# Designing a minibinder against a flagellar FlbD family protein

A protein surface that mixes oily side chains, charged groups and exposed backbone poses a chemical problem. A partner must cover the nonpolar parts while replacing the hydrogen bonds to water that polar atoms lose on burial. Here that surface belonged to a flagellar FlbD family protein from the Terrabacteria group, and the partner was a 92-residue minibinder. All structures and binding effects described were computed, and none was measured.

Target sequence: MVLVTRLSGQELVLNCDLIEKIEATPDTVITLSGGSNYMVREGVQEVVDRIIAFRSAVIRAASFPDPGDQSPKLRVVKPVEAEEE

Starting binder sequence: SFYAALFRGEPPRWFRIRVGGMEIEVLAHNVRELAILFVDFASRLAPRIPVVADVKEFEEDPESYFRELGRKLGLPPEEVLRRFAEFVRRNQ

This is the structural model for those sequences.
């Protein structure tokens, strides 16, 4: 996945597996499958570097799992006013 | 790298996500990481749907993201949250 910043300053997370192209015109434009376009503040190389960093982190997690060292990172929380019925 | 900078000097904290009558807490360093986690989950659940998360909107109203994904997949939004919880358990 990749975090980018629209020209407005809004931060988006995109599915990098669906990126069709990244162009400089002169601002960076990212085009997704289905034709949606996003003009972003990051340069083309920075977007590519962020995608590589994410994919590298996924590969490391899959290659070196440690099931004995995994602390819980999730809790299911009941609503404050749970109904009895 | 960008992701390494996100974690440097920032302790993790619990983020609450409520969808309908179901609520979970997820441990993450910041809302950007949580949004990345959601889009990664969505990419695995629905690989052909171009899910995009606005970080501020996701922070303010995460339920809307779970409802929209559920609508596109024909799943109840609580079921989408339940699958997200299982994804978090397996992949963090």
């Amino acid at each position: 996945m990749v975090l980018v910043t629209r020209l407005s300053g809004q931060e988006l997370v995109l599915n990098c597996d669906l990126i069709e192209k990244i162009e400089a015109t002169p601002d960076t434009v990212i085009t997704l499958s289905g034709g949606s376009n996003y003009m972003v503040r990051e340069g083309v190389q920075e977007v590519v570097d962020r995608i590589i960093a994410f994919r590298s982190a996924v590969i490391r997690a899959a290659s070196f799992p440690d099931p004995g060292d995994q602390s819980p990172k999730l809790r299911v929380v009941k609503p404050v006013e749970a109904e009895e019925e | 790298s960008f992701y390494a900078a996100l974690f440097r000097g920032e302790p993790p904290r619990w983020f609450r996500i409520r969808v309908g009558g179901m609520e979970i807490e997820v441990l993450a360093h910041n809302v950007r990481e949580l949004a990345i986690l959601f889009v990664d989950f969505a990419s695995r659940l629905a690989p052909r749907i171009p899910v995009v998360a606005d970080v501020k909107e996701f922070e303010e109203d995460p339920e809307s993201y779970f409802r929209e994904l559920g609508r596109k997949l024909g799943l109840p939004p609580e079921e989408v949250l339940r699958r997200f919880a299982e994804f978090v358990r397996r992949n963090q």

In the starting model, the binder's second helix lay against target Met1, Val13 and Phe54, and its first helix also reached Phe54. Binder Ala53 and Val55 formed backbone hydrogen bonds with target Val13 and Glu11, while the binder's second strand paired with the target's tail, from Lys73 to Val77.

Each mutant carried two binder mutations and was compared with the parent sequence, meaning the best design up to that point.

## 1. E23Q and A53H

Computed binding went down. Both positions, one in the second strand and one in a loop, kept their backbone hydrogen bonds, to target Val77 and Val13 respectively. Nearby, binder Asp54 traded target Leu12 for Gln10, and binder Ser43 lost target Met1. Reduced nonpolar contact may explain the decline.

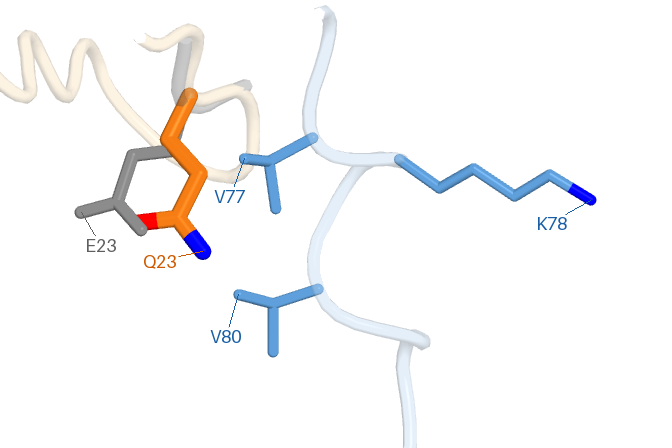
E23Q near target Val77, Lys78 and Val80, with the old side chain gray, the new one orange and target residues blue. Only one of the repeated predictions is pictured each time, with dashes for its possible hydrogen bonds; the text goes by what most predictions agree on, which may be fewer bonds.

## 2. I49E and V55N

This pair was predicted to be strongly deleterious. Loop position 49 still only grazed target Leu18, and Asn55, in the third helix, kept valine's contacts with target Glu11. The contacts gave no clear explanation, although making two nonpolar side chains polar could have weakened the binder's own packing.

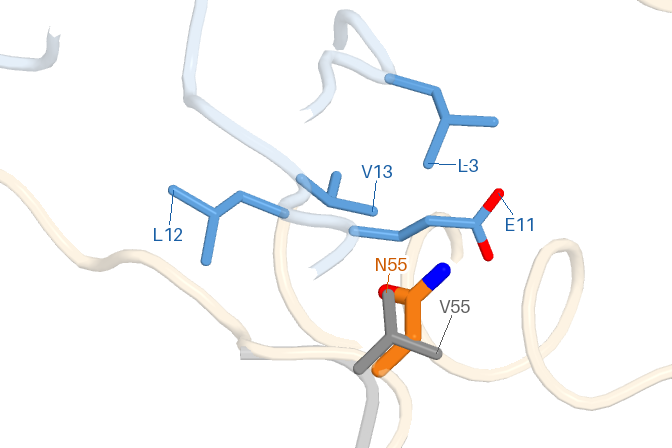
V55N near target Leu3, Glu11, Leu12 and Val13.

## 3. W14F and A85V

The predicted effect was neutral. In the first strand, the smaller Phe14 kept target Arg75 but lost Lys73 and Leu74. In the fifth helix, Val85 added target Val76 to its contact with Leu74. These changes may have offset each other, or the tail may have mattered little.

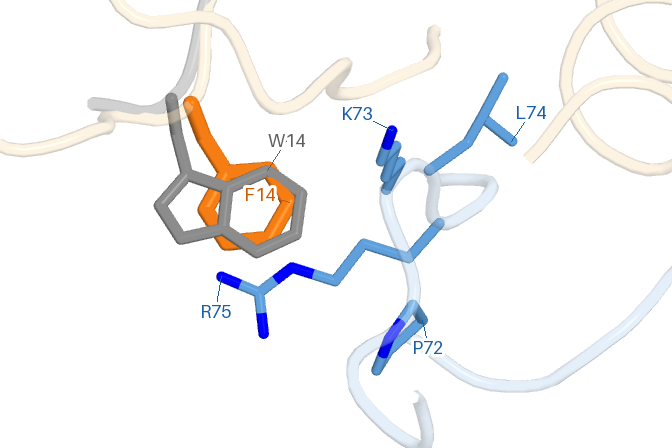
W14F near target Pro72, Lys73, Leu74 and Arg75.

## 4. I24L and D54E

Computed binding barely changed. Leu24, in the second strand, retained target Leu74 but lost Val76. The longer loop residue Glu54 stayed against target Leu12 and reached Arg6 to form a salt bridge, without net benefit for the mutant.

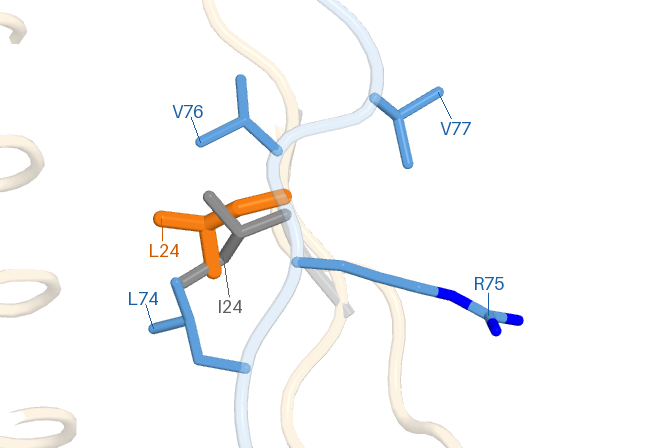
I24L near target Leu74, Arg75, Val76 and Val77.

## 5. I24R and A53V

Together, these mutations were predicted to stabilize the complex, and the mutant became the parent sequence. The binder shifted: Arg24 gave up isoleucine's contacts with target Leu74 and Val76, and binder Trp14 also left the tail. Val53 kept the backbone bond to target Val13. Valine favors an extended backbone and may have steadied that pairing, but neither mutation was tested alone.

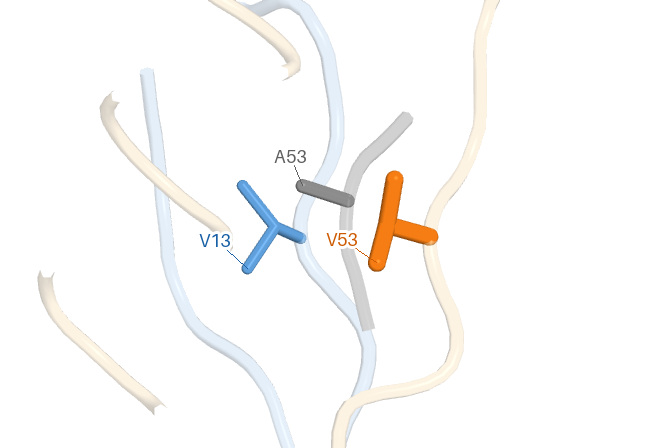
A53V beside target Val13.

## 6. I36K and N91Y

Computed binding fell sharply. In the second helix, Ile36 had rested on target Val13 and Phe54, whereas Lys36 touched Met1 and Val13 in a shifted complex. Binder Tyr3 also lost Phe54. Position 91 made no lasting contact in either form, so a charge on this nonpolar patch was the likelier cause.

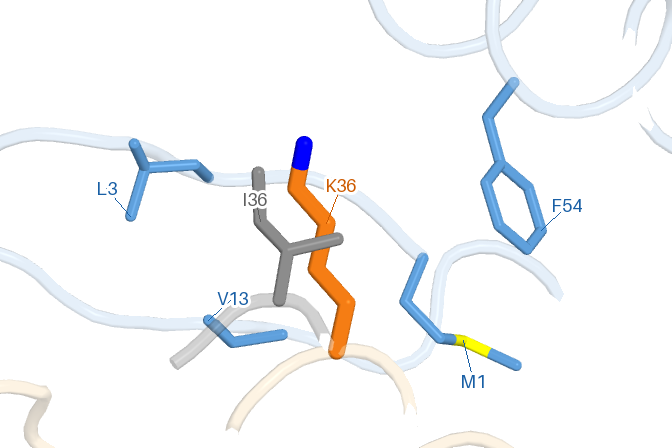
I36K near target Met1, Leu3, Val13 and Phe54.

## 7. L6K and D40E

The mutant was predicted to be deleterious. Position 6, in the first helix, had no stable target contact before or after. In the second helix, Glu40 kept target Phe54 and added Met1 as the binder moved. Extending a carboxylate over nonpolar groups may have cost more in lost hydration than it returned in packing.

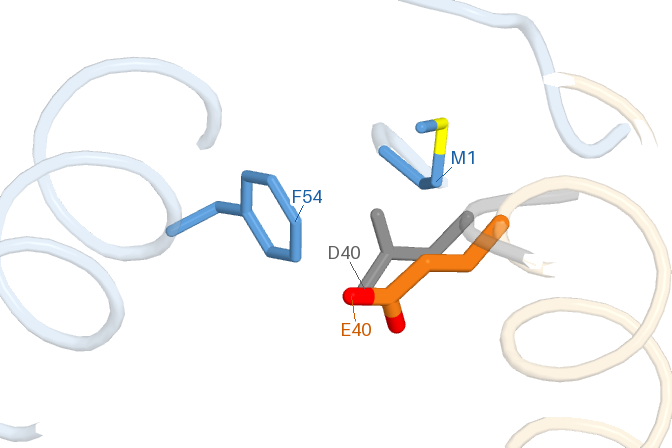
D40E near target Met1 and Phe54.

## 8. S43Q and Q92L

A large destabilization was predicted. Ser43, in the second helix, had only brushed target Met1 and Asn15. Gln43 pressed on both and hydrogen-bonded to Asn15, while position 92 remained without a persistent contact. The binder shifted, perhaps because glutamine needed more room than the site offered.

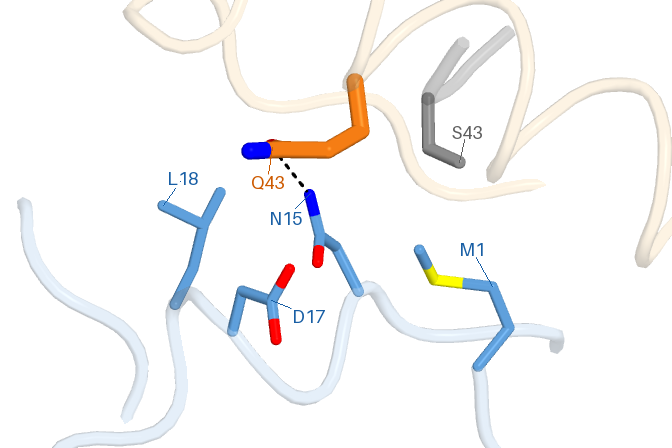
S43Q near target Met1, Asn15, Asp17 and Leu18.

## 9. Y3M and V51E

Computed binding dropped steeply. Tyr3, in the first helix, had lain against target Phe54, but Met3 found no lasting partner in the altered arrangement. Loop position 51 still skimmed target Val13 and Asn15, now bearing a charge. Either the lost aromatic contact or the added carboxylate could have been responsible.

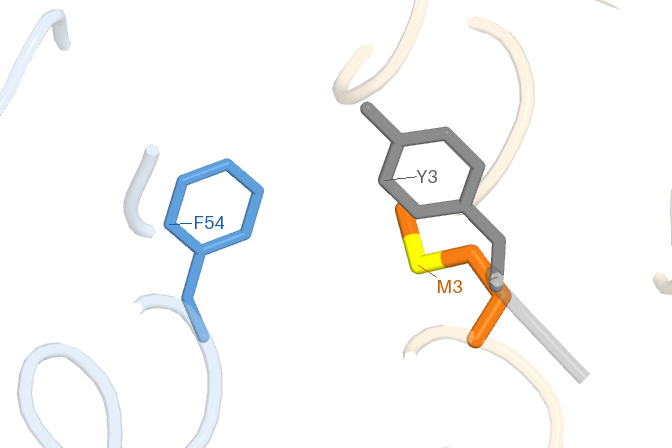
Y3M near target Phe54.

## 10. I36F and E57K

These mutations were predicted to destabilize the complex. Phe36 kept target Val13 and Phe54 and added Met1, Val2 and Leu3, yet the binder moved and its Arg32 lost Leu3. Position 57, in the third helix, made no stable contact either way. The ring may have been too bulky despite suiting the patch chemically.

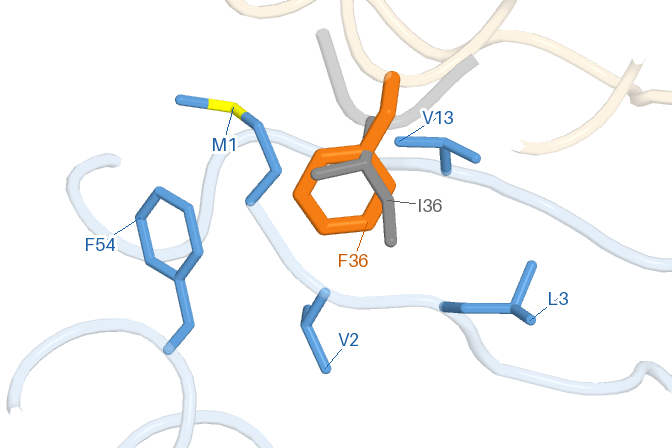
I36F near target Met1, Val2, Leu3, Val13 and Phe54.

## 11. F2L and L6N

This mutant was predicted to be neutral. Phe2, in the first helix, had covered target Ala57 and Ala61, and Leu2 settled on Val58 and Ala61 after a shift. Asn6, like leucine, lacked a regular target contact. One nonpolar side chain apparently substituted for another at position 2.

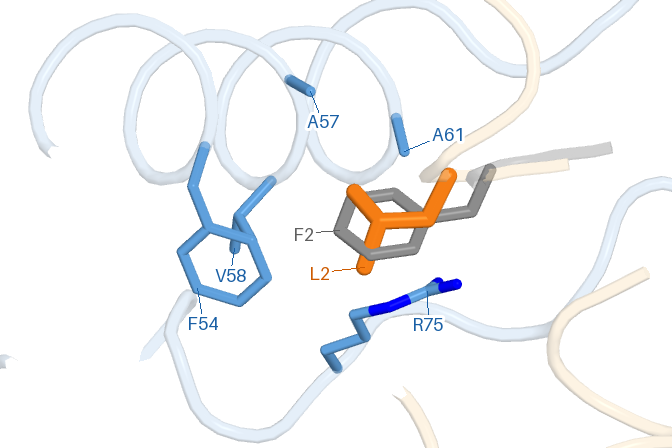
F2L near target Phe54, Ala57, Val58, Ala61 and Arg75.

## 12. R32W and R89Y

The predicted effect was severely deleterious. Arg32, in the second helix, had touched target Leu3 and formed a salt bridge with Glu11. Trp32 still contacted both in a shifted complex, but offered Glu11 only an uncharged hydrogen bond. Tyr89, in the fifth helix, gained target Leu74. The lost charge pair was a plausible cause.

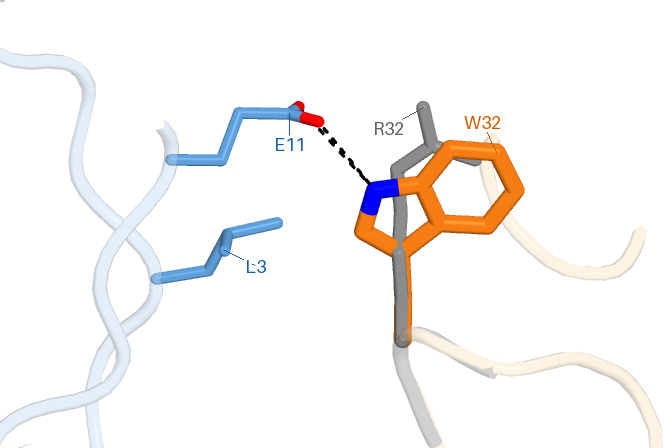
R32W near target Leu3 and Glu11, with the old binder laid onto the new pose.

## 13. A35Y and I36V

Computed binding went down substantially. In the parent sequence's second helix, Ala35 had grazed target Val13, while Ile36 covered Val13 and Phe54. The mutant could not be placed reliably, so its contacts were unknown. Tyrosine may have crowded the helix, or valine may have underfilled the patch.

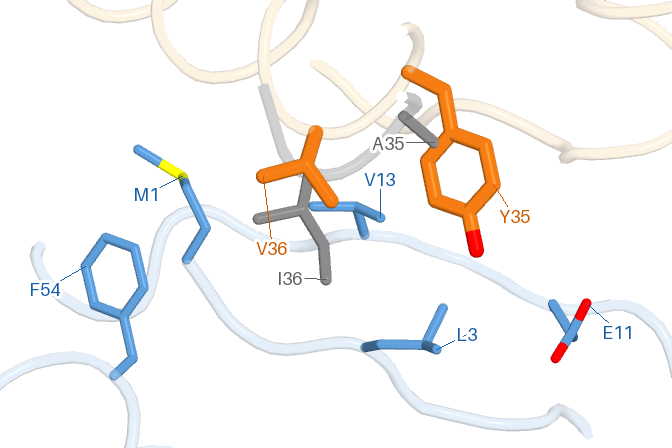
I36V and A35Y near target Met1, Leu3, Glu11, Val13 and Phe54.

## 14. A35L and V39I

This pair was predicted to destabilize the complex greatly, and no trustworthy arrangement emerged. Val39, a helical turn from Ala35, had fitted against target Met1, Val13 and Asn15. Both mutations added bulk near Val13, which suggested, without proving, that space there was tight.

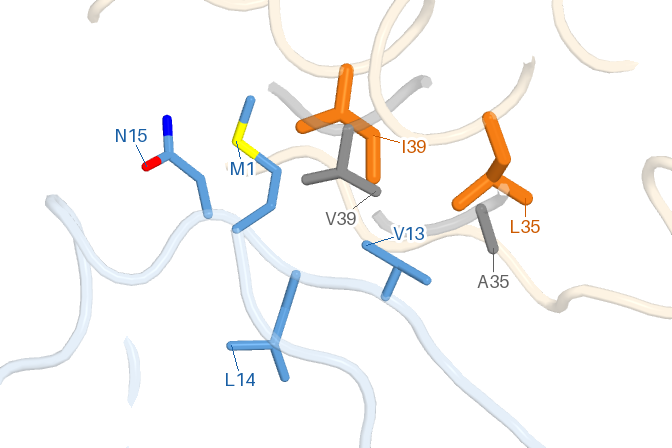
V39I and A35L near target Met1, Val13, Leu14 and Asn15.

## 15. A5Y and P50N

The mutations were predicted to be beneficial, and this mutant became the parent sequence. In the first helix, Tyr5 reached target Leu3 and Arg50, where alanine had made no lasting contact. Loop residue Asn50 rested on target Leu18, which proline had only brushed. As the binder shifted, its Phe2 gained target Ala53 and its Asp54 hydrogen-bonded to target Gln10. Wider coverage probably helped, though the credit could not be divided.

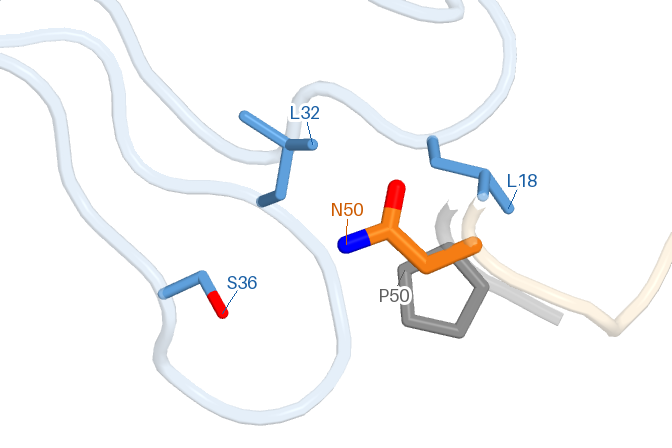
P50N near target Leu18, Leu32 and Ser36.

## 16. R32E and V39K

Computed binding went down heavily, with no dependable model of the complex. Glu32 put a negative charge where arginine had paired with target Glu11, and Lys39 put a positive one where valine had met target Met1, Val13 and Asn15. Repulsion and charge burial were both plausible causes.

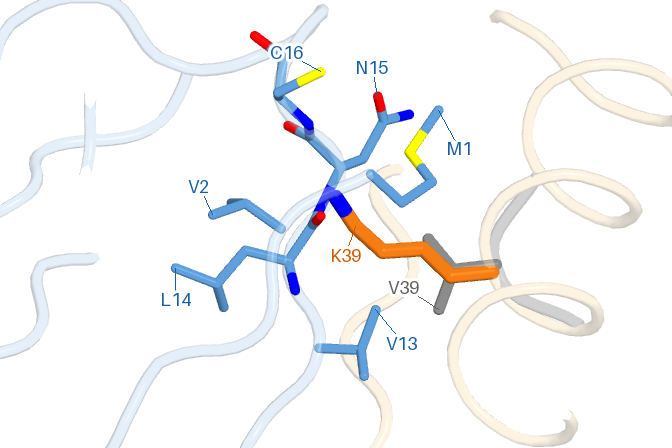
V39K near target Met1, Val2, Val13, Leu14, Asn15 and Cys16, with the mutant laid onto the parent sequence's pose.

## What the target wanted from a binder

The best design was mutant 15, carrying A5Y, I24R, P50N and A53V. Its interface was modelled with confidence, and its predicted binding was far better than that of the starting design.

Final binder sequence: SFYAYLFRGEPPRWFRIRVGGMEREVLAHNVRELAILFVDFASRLAPRINVVVDVKEFEEDPESYFRELGRKLGLPPEEVLRRFAEFVRRNQ

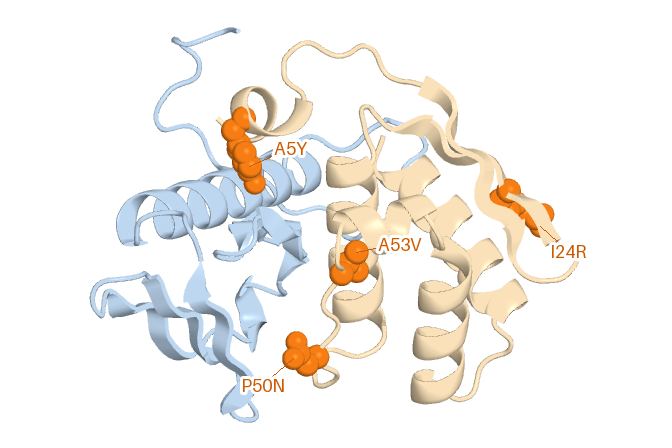
The final complex, with the target pale blue, the binder pale orange and side chains that differ from the start as orange spheres.

The predictions favored a closely fitted second helix in the binder: a positive Arg32 opposite target Glu11, medium-sized nonpolar Ile36 and Val39 over target Val13, Phe54 and Met1, and short side chains at 35, 40 and 43. Alongside it, binder Val53 and Val55 supplied backbone bonds to the target strand, and Val52 covered target Leu12 and Leu14.

At the edges, the favored design had a nonpolar residue at binder position 2 against the target helix, Tyr5 on target Leu3 and Arg50, and Asn50 on target Leu18. Contacts with the target's tail appeared dispensable.

Because the mutations came in pairs, each rule remained an inference. Still, the predictions argued against charges on the nonpolar patch, loss of the salt bridge to target Glu11, polar replacements for the valines in and just after the binder's contact loop, and extra bulk on its second helix, even when that bulk added contacts.